Reading the interface of a minibinder against a cyclodeaminase/cyclohydrolase domain protein

The target is a cyclodeaminase/cyclohydrolase domain-containing protein from unclassified Elusimicrobiota, or possibly one domain of it: MTKEMVAEELRQLADPCATAASVVRKTLSIALNGVPAGGTPPERVIEDAVQGAMTALLLADMSLARGAVLVIEAVHDVASERQIDTMESLRAALRGLADLRRFVTQQRVDEVRHEIETRYMGAGEVFQDYVDADARAEAQSTRTP

The starting binder has 89 residues: SEEEEEEEEEEEEEEEEDDETEEKFLKKARESAVASSDLYKKIFKNTEYKKEFKKLKDILLNSKDPEKAYKAYEKIKSMVRKLLLEKLN

Predicted complex (target, then binder):
């Protein structure tokens, strides 16, 4: 019982959504500090980190809407510290989040969109644009499943 | 008081006419604009839209005409969409 009590306290202190955002912040702080010349552009690094964090929250059955907003905030904080263009970082975060459409119901996608719009005016519509673009790209694929 | 329930509850339930629904939506839009103001100030800072964004945000937040504020909100969202979907050179 002592281990379970400590784990519960740590779980509450680390809030899984806030923890995922903290991991994004730390991951990007490292990866964007020495962005490789001629290699992966910063926006792709951001997309990958966002996708990883949201996948972890999905697997942990956590709030994706709250997680998405906190992850965007983490991206913005690191981008600001690294003097990375705020427009590019926000766009990359929203593109990374749009990948969720492949793994969850439309209702959950709508919840994420709404929460994004509540915190970031107009960004919910941009998120939806990327969701729609991903759906069109998938539909145009020649995959046979 | 109970009398307030008859009027205030109906407003809280957001089942009123388009004008009241628009006013509650406008309140949410203004809250979102305030919450994201610092972010969009940075985004629009180096664009040709800097002054237009500032003007539209002032109209959205401060206009006593709900239609004018709502139109400003829609224009800001259009600008956000245009910038965030554009590619850099």
């Amino acid at each position: 019982m002592t281990k379970e009590m400590v784990a519960e306290e740590l779980r509450q202190l680390a809030d899984p959504c806030a923890t995922a955002a903290s991991v994004v912040r730390k991951t990007l702080s490292i990866a964007l500090n020495g962005v490789p010349a001629g290699g992966t552009p910063p926006e792709r690094v951001i997309e990958d980190a966002v996708q990883g964090a949201m996948t972890a929250l999905l697997l942990a059955d956590m709030s994706l809407a709250r997680g998405a907003v906190l992850v965007i905030e983490a991206v913005h904080d690191v981008a600001s510290e690294r003097q990375i263009d705020t427009m590019e970082s926000l766009r990359a975060a929203l593109r990374g989040l749009a990948d969720l459409r492949r793994f969850v119901t439309q209702q959950r996608v709508d919840e994420v969109r709404h929460e994004i719009e509540t915190r970031y005016m107009g960004a919910g519509e941009v998120f939806q644009d990327y969701v729609d673009a991903d759906a069109r790209a998938e539909a145009q694929s020649t995959r046979t499943p | 008081s109970e009398e307030e329930e008859e009027e205030e509850e109906e407003e809280e339930e957001e089942e009123e006419e388009d004008d009241e629904t628009e006013e509650k939506f406008l309140k949410k839009a203004r809250e979102s604009a305030v919450a994201s103001s610092d972010l969009y100030k940075k985004i629009f800072k180096n664009t040709e839209y800097k002054k237009e964004f500032k003007k539209l945000k002032d109209i959205l937040l401060n206009s006593k005409d709900p239609e004018k504020a709502y139109k400003a909100y829609e224009k800001i969202k259009s600008m956000v969409r245009k910038l965030l979907l554009e590619k850099l050179n």

The site on the target is mostly helical, with a short loop formed by Tyr120, Met121 and Gly122. The binder's first helix lies against that loop and reaches target His76, Ser80, Thr86 and Met87. Its third helix runs from the loop along target Glu125, Val126, Asp129 and Tyr130.

All structures and outcomes here are computed, so any statement about binding is a prediction from a modelled interface, not a measurement. Each candidate is made from, and compared with, the best design so far, called the parent. Replacements are always in the binder.

The first candidate has leucine in place of Tyr73, a third-helix residue that hydrogen bonds to target Glu117 and rests against target Met121. The modelled interaction gets weaker, and the starting design remains the parent. Leucine still touches Met121 but cannot make the hydrogen bond. Binder Lys77 gains a salt bridge to Glu117 while losing its packing against target Glu125. Losing the tyrosine's hydroxyl, its broad ring, or both probably explains the drop.

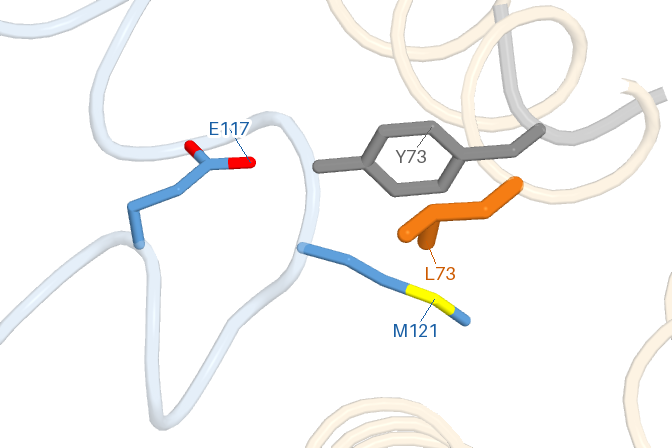
Leucine in place of Tyr73 near target Glu117 and Met121, with the old side chain gray, the new one orange and target residues blue. Dashes in these pictures mark polar contacts in a single prediction; some don't hold up in repeat predictions, and the text doesn't count them.

Next is alanine in place of Ser32. This first-helix serine hydrogen bonds to the backbone of target Glu117, Thr118 and Met121, and sits against Thr118 and Met121. The result is a weaker modelled interaction, so the serine stays. Alanine keeps only the Met121 contact. Exposed backbone groups need polar partners once a binder shuts out water, and a methyl group presumably leaves them unsatisfied.

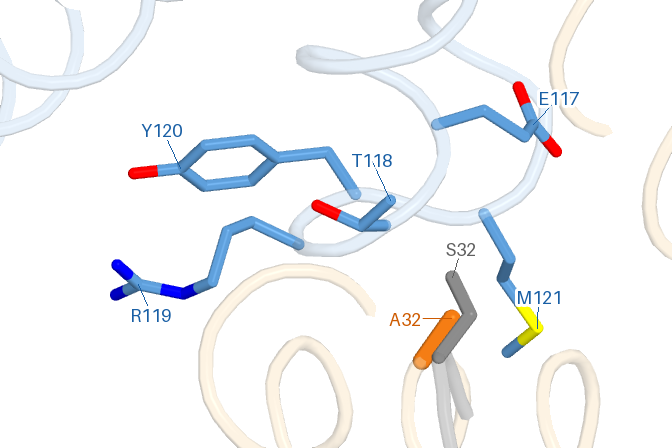
Alanine in place of Ser32, with target residues Glu117 through Met121.

Another candidate combines arginine in place of Leu84, leucine in place of Glu86 and phenylalanine in place of Leu88, all in the third helix. Leu84 nestles against target Met87, Leu90 and Val126, and its backbone hydrogen bonds to target Tyr130. Glu86 only grazes target Arg91, and Leu88 has no consistent partner. The modelled interaction gets much weaker, and the set is dropped. No reliable bound arrangement emerges. Pushing a charge into a hydrophobic patch at position 84 is a plausible cause, but the replacements cannot be separated.

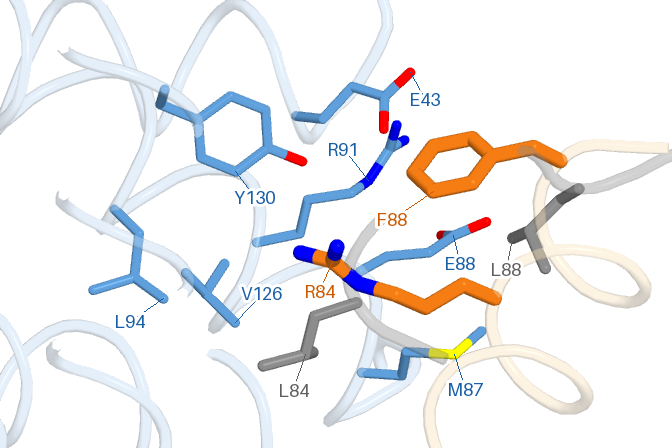
Arginine in place of Leu84 and phenylalanine in place of Leu88, overlaid on the parent's pose near target Met87, Arg91, Leu94, Val126 and Tyr130.

Alanine in place of Glu4 alters a first-helix position with no lasting target contact. The modelled interaction is essentially unchanged, and the parent stands. Alanine finds no partner either, as expected this far from the interface.

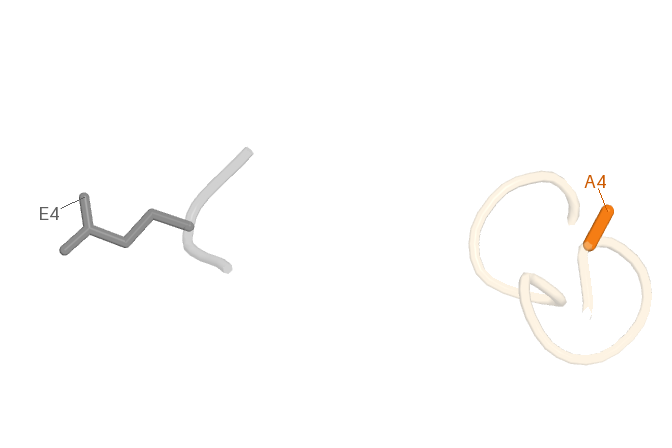
Alanine in place of Glu4, with the old binder overlaid on the new pose and no target residue near enough to draw.

Now take methionine in place of Leu39, leucine in place of Ile43 and aspartate in place of Lys87. In the first helix, Leu39 touches target His76, Thr86 and Tyr120, while Ile43 touches target Thr86 and Met87. Lys87, near the end of the third helix, just brushes target Arg91. The modelled interaction gets stronger, and this candidate becomes the parent, with all three replacements carried forward.

Met39 keeps His76 and Tyr120 and trades Thr86 for target Leu90, while Leu43 has the same partners as the isoleucine. Asp87 lies against Arg91 and forms a salt bridge with target Arg95. Nearby, binder Ser32 shifts its hydrogen bonding from the backbone of target Glu117 and Thr118 to that of Arg119, and binder Tyr40 adds packing and a hydrogen bond to Tyr120. A flexible methionine may fit the hydrophobic surface better, and an acid should suit neighbouring arginines better than lysine does, but no single replacement can be credited.

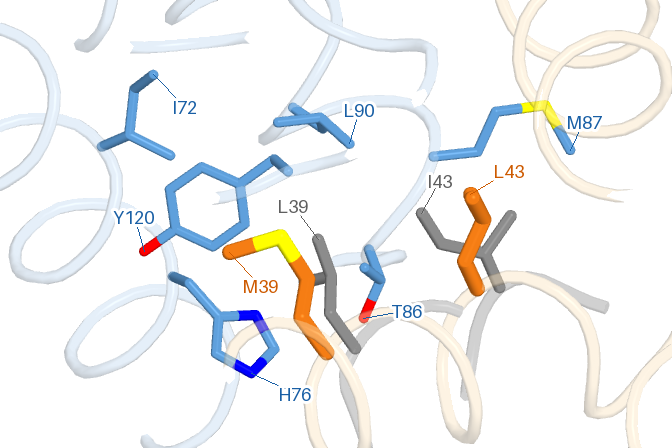
Methionine in place of Leu39 and leucine in place of Ile43, with target Ile72, His76, Thr86, Met87, Leu90 and Tyr120.

The following candidate carries valine in place of Ser32, phenylalanine in place of Val80 and phenylalanine in place of Leu88. In this parent, Ser32 hydrogen bonds to the backbone of target Arg119 and Met121, Val80 sits against target Gly122, and Leu88 now touches target Asp129 and Tyr130. The modelled interaction weakens sharply, and none is kept. The complex has no trustworthy arrangement. Valine, like alanine, lacks the serine hydroxyl, and a ring at position 80 could crowd the close approach to glycine, though either explanation is only an inference.

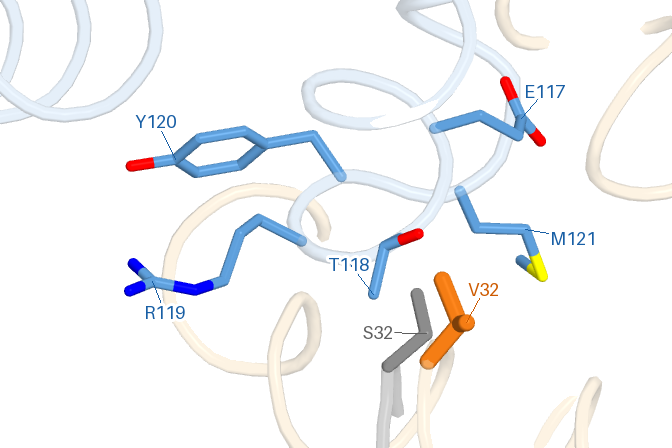
Valine in place of Ser32, beside target residues Glu117 through Met121.

Then come aspartate in place of Ser32, phenylalanine in place of Tyr40 and aspartate in place of Ile76. All three original residues touch target Met121. Ser32 also hydrogen bonds to the target backbone there, and first-helix Tyr40 both packs against and hydrogen bonds to Tyr120 and Met121. A much weaker modelled interaction follows, leaving the parent in place. No dependable pose is found. Burying acids around a methionine while removing the tyrosine hydroxyl is probably costly, but each replacement's share is unknown.

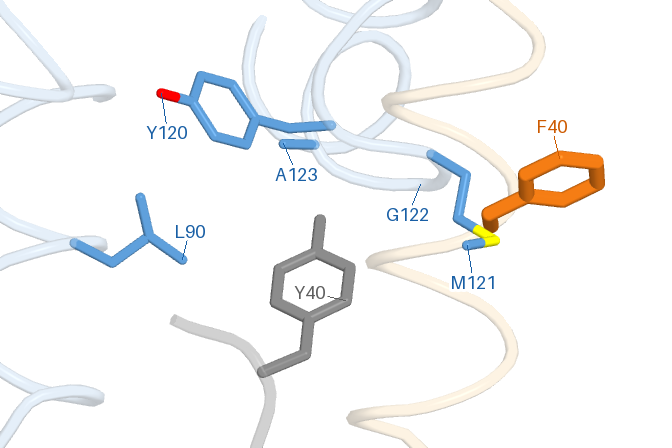
Phenylalanine in place of Tyr40, overlaid on the parent's pose with target Leu90, Tyr120, Met121, Gly122 and Ala123.

A further candidate has glutamate in place of Lys54, lysine in place of Glu67 and alanine in place of Glu86. Lys54 in the second helix and Glu67 in the third make no regular target contact, and Glu86 is at the fringe of target Arg91. The modelled interaction stays about the same, so nothing is adopted. The reversed charges find no partners and Ala86 remains marginal, which suggests these positions contribute little here.

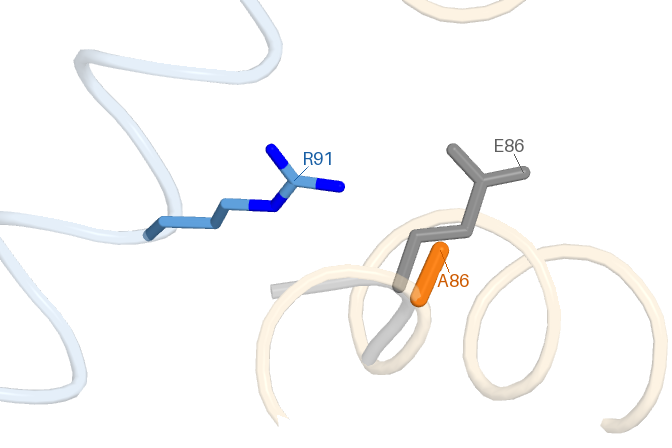
Alanine in place of Glu86, beside target Arg91.

Alanine in place of Glu86 is also tried alone, again changing that faint contact with target Arg91. The modelled interaction holds level, as does the parent. Alanine hardly reaches the arginine, so the glutamate's charge appears dispensable in this setting.

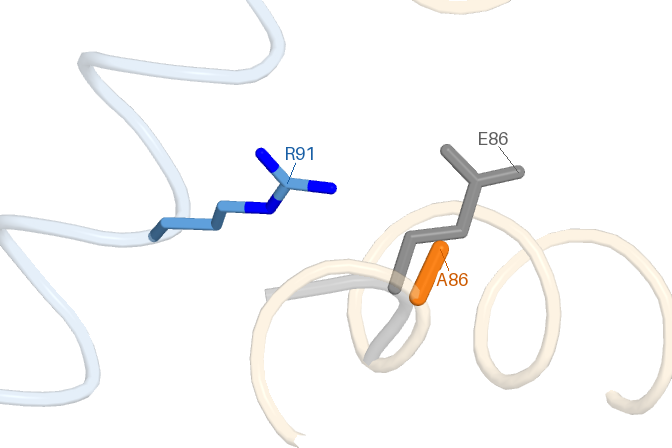
Alanine as the only replacement for Glu86, with target Arg91.

Glutamine in place of Arg81 changes a third-helix residue that lies on target Val126 and forms a salt bridge with target Asp129. There is no real change in the modelled interaction, and arginine is retained. Glutamine touches target Gly122, Glu125 and Val126. The Asp129 bridge disappears, as does the one between binder Lys77 and Glu125. Either the new packing compensates, or these bridges are worth little because water competes for the charges.

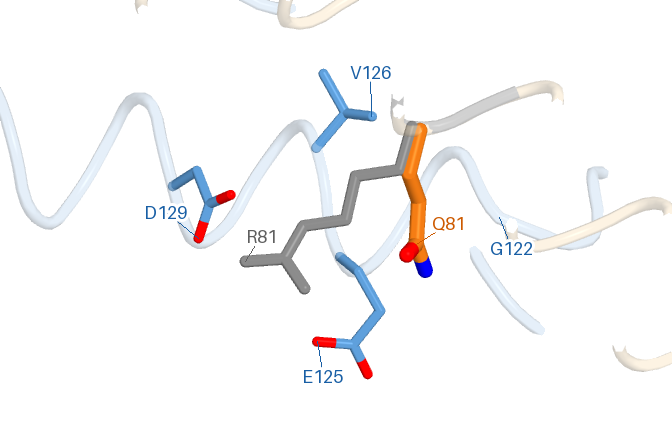
Glutamine in place of Arg81, with target Gly122, Glu125, Val126 and Asp129.

One helical turn away is methionine in place of Lys77. The lysine forms salt bridges with target Glu117 and Glu125 and lies across target Met121 and Gly122. The modelled interaction is much the same, and the parent is kept. Methionine covers Met121, Gly122 and Glu125 without any charge pairing. Binder Ser32 returns to target Glu117 and Thr118, and binder Tyr40 lets go of target Tyr120. A long side chain covering the loop may serve about as well as the charge does.

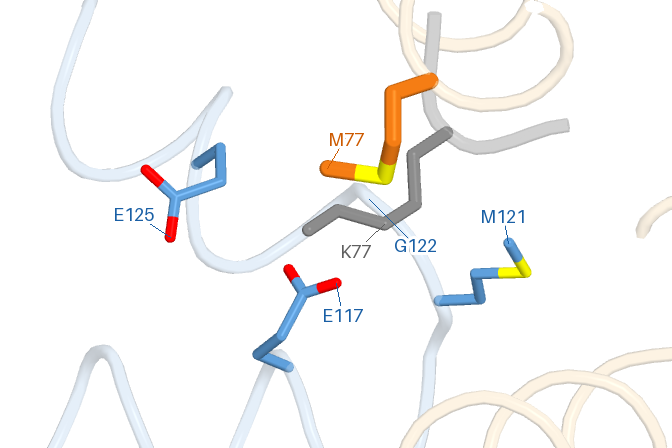
Methionine in place of Lys77, with target Glu117, Met121, Gly122 and Glu125.

Valine in place of Leu83 shortens a third-helix side chain that touches target Met87, at a position whose backbone hydrogen bonds to target Arg91. The modelled interaction shows no clear shift, so leucine stays. Valine preserves both contacts, suggesting that a smaller hydrophobic group is enough.

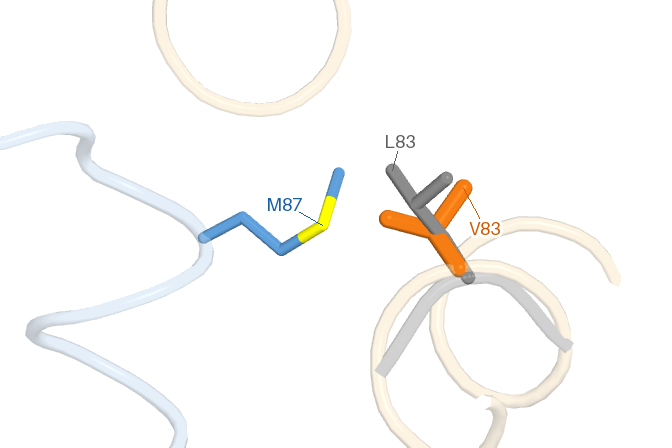
Valine in place of Leu83, against target Met87.

With aspartate in place of Glu86, the acid that skims target Arg91 becomes one carbon shorter. The modelled interaction is about as strong as before, and the parent continues. Aspartate is just as peripheral, in line with the alanine result.

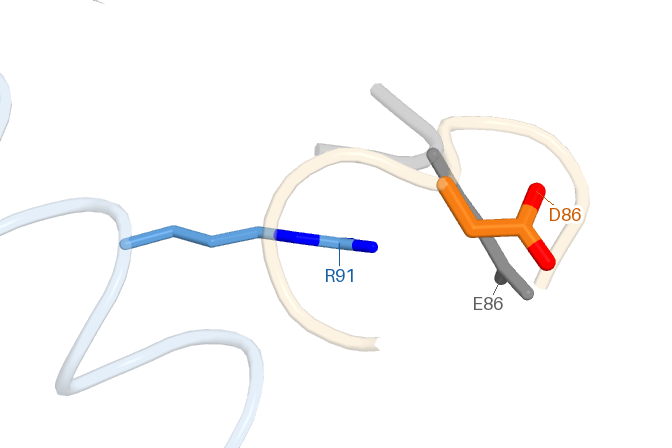
Aspartate in place of Glu86, beside target Arg91.

Asparagine in place of Leu85 puts a polar group where the third helix rests on target Val126, Asp129 and Tyr130. The modelled interaction comes out roughly even, and the replacement is not taken up. Asparagine gives up that packing and hydrogen bonds to Asp129. On this partly polar surface, one kind of contact seems able to substitute for the other.

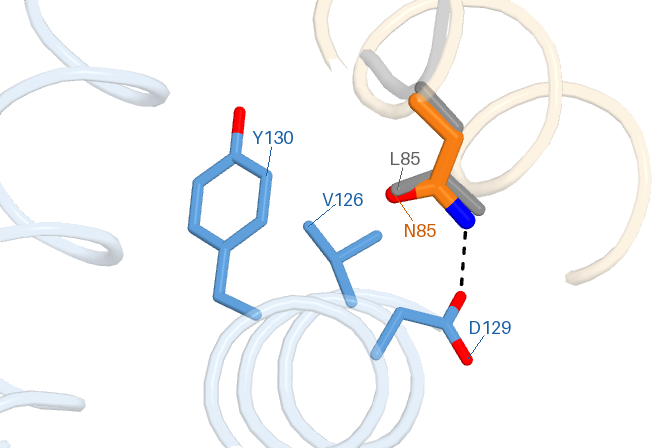
Asparagine in place of Leu85, with target Val126, Asp129 and Tyr130.

Back on the first helix, a candidate brings together phenylalanine in place of Ser36, valine in place of Met39 and glutamine in place of Leu43. Ser36 sits against target Tyr120, Met39 against target His76, Leu90 and Tyr120, and Leu43 against target Thr86 and Met87. The modelled interaction becomes far weaker, and the parent is unchanged. The binder has no convincing placement. Added bulk at 36, shorter reach at 39 and polarity at 43 could each spoil the fit.

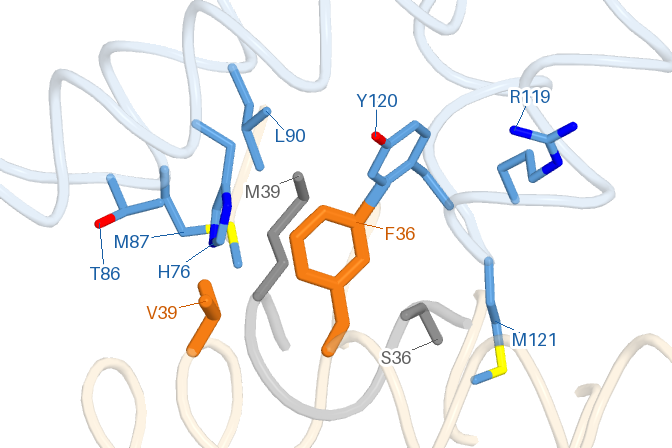
Valine in place of Met39 and phenylalanine in place of Ser36, with target His76, Thr86, Met87, Leu90, Arg119, Tyr120 and Met121.

Lysine in place of Arg81 keeps the positive charge at the position touching target Val126 and pairing with target Asp129. The modelled interaction neither gains nor loses appreciably, and arginine stays. Lysine pairs with target Glu125 instead and lies along Gly122, Glu125 and Val126, while binder Leu43 loses touch with target Thr86. Together with glutamine, this suggests that several long polar side chains can do the job.

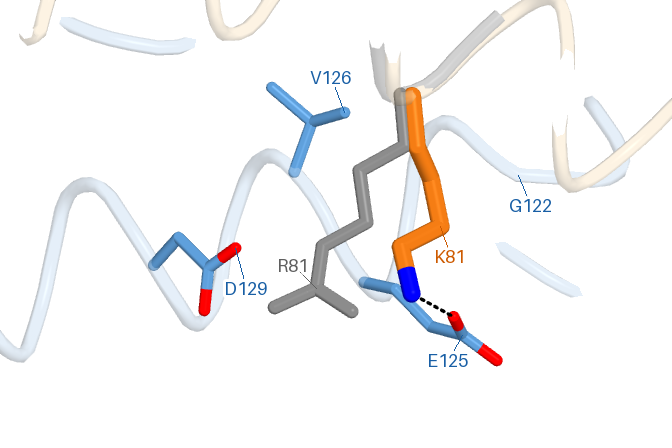
Lysine in place of Arg81, with target Gly122, Glu125, Val126 and Asp129.

Glutamate in place of Tyr40 changes the residue that packs against target Tyr120 and Met121 and hydrogen bonds to their backbone. The modelled interaction gets much weaker, so tyrosine is retained. No credible complex is predicted, and here a single replacement is responsible. Glutamate probably fails to supply the ring's packing or a hydrogen bond donor, while bringing charge into a sheltered spot.

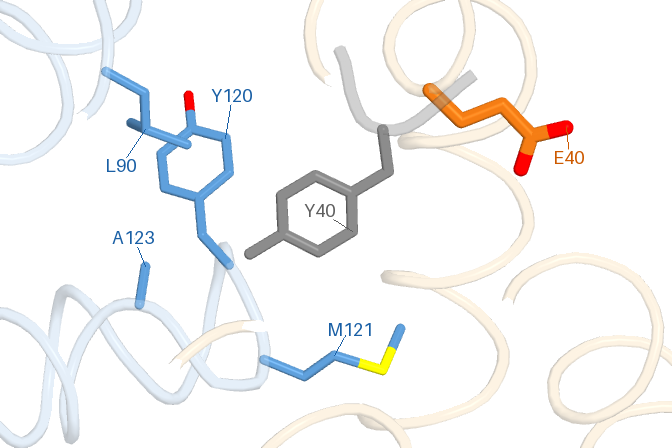
Glutamate in place of Tyr40, overlaid on the parent's pose with target Leu90, Tyr120, Met121 and Ala123.

Consider proline in place of Leu84. In this parent, the leucine contacts target Met87, Leu90, Arg91 and Val126, and its backbone hydrogen bonds to target Arg91 and Tyr130. The outcome is a far weaker modelled interaction, and leucine stays. The binder no longer has a well-defined bound position. Proline cannot fill the same space and tends to distort helices, so both packing and backbone geometry may suffer.

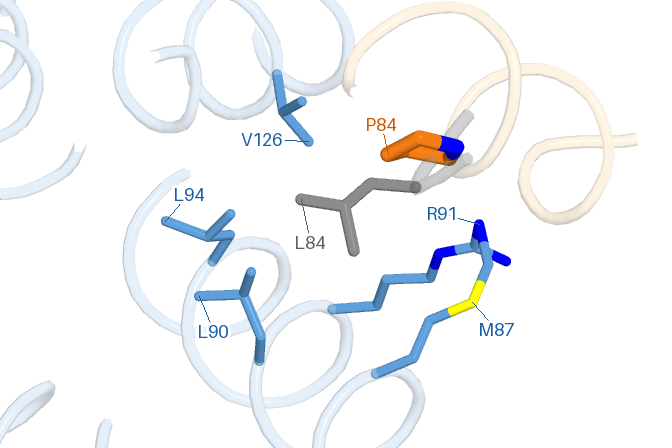
Proline in place of Leu84, with target Met87, Leu90, Arg91, Leu94 and Val126.

Threonine in place of Leu85 revisits the residue lying on target Val126, Asp129 and Tyr130. The modelled interaction gets stronger, and the replacement is carried forward. Threonine still packs against Val126 and Asp129 but no longer reaches Tyr130, so its contacts do not explain the gain. A compact, partly polar side chain may suit the acidic neighbour while keeping some of the packing that asparagine loses.

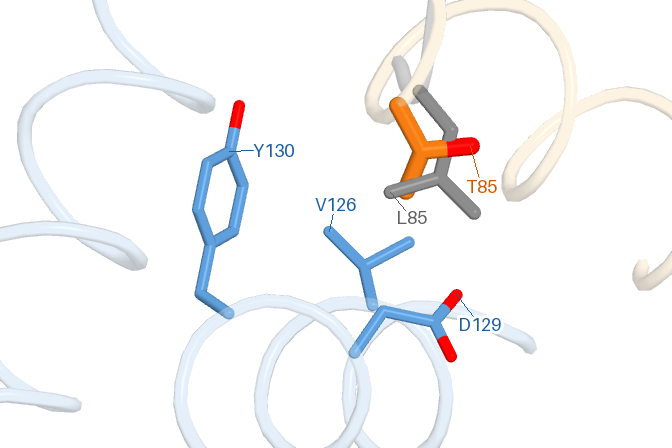
Threonine in place of Leu85, with target Val126, Asp129 and Tyr130.

That candidate is the best design overall. It carries Met39, Leu43, Thr85 and Asp87, and its modelled interaction is much stronger than the starting design's, with a confidently predicted interface.

Its sequence is: SEEEEEEEEEEEEEEEEDDETEEKFLKKARESAVASSDMYKKLFKNTEYKKEFKKLKDILLNSKDPEKAYKAYEKIKSMVRKLLTEDLN

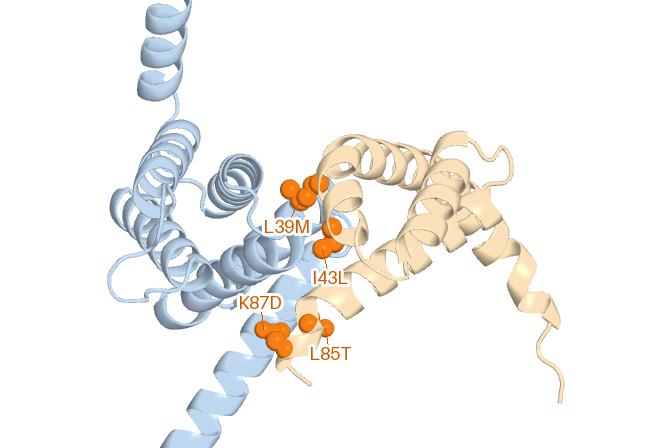
The whole final complex, with the target pale blue, the binder pale orange and side chains that differ from the start shown as orange spheres.

Around the target's Tyr120–Gly122 loop, the predictions favor a small hydroxyl side chain at binder position 32 and tyrosine at 40, both hydrogen bonding to target backbone. Binder Leu60, Tyr73 and Ile76 help enclose target Met121. Tyrosine is preferred to leucine at 73, even though its hydrogen bond to target Glu117 is absent from the final model. Binder Ser36 and Val80 sit close to the loop and are probably best kept compact, although larger residues there are tried only in combinations.

Against target Met87, Leu90 and Val126, the predictions favor leucine at binder position 84, with leucine or valine at 83. Methionine at 39 and leucine at 43 extend the hydrophobic face, and aspartate at 87 meets target Arg91 and Arg95, with the evidence supporting those three as a group. Threonine is the preferred residue tried at 85, beside target Asp129.

Binder positions 77 and 81 accept other long side chains, and 86 is tolerant in the earlier parent, although Glu86 pairs with target Arg91 in the final model. The clearest things to avoid are removing the hydroxyl at 32, exchanging the ring at 40 for an acid, and putting proline at 84. More tentatively, the predictions also disfavor adding charge or bulk where the binder packs tightly against the target.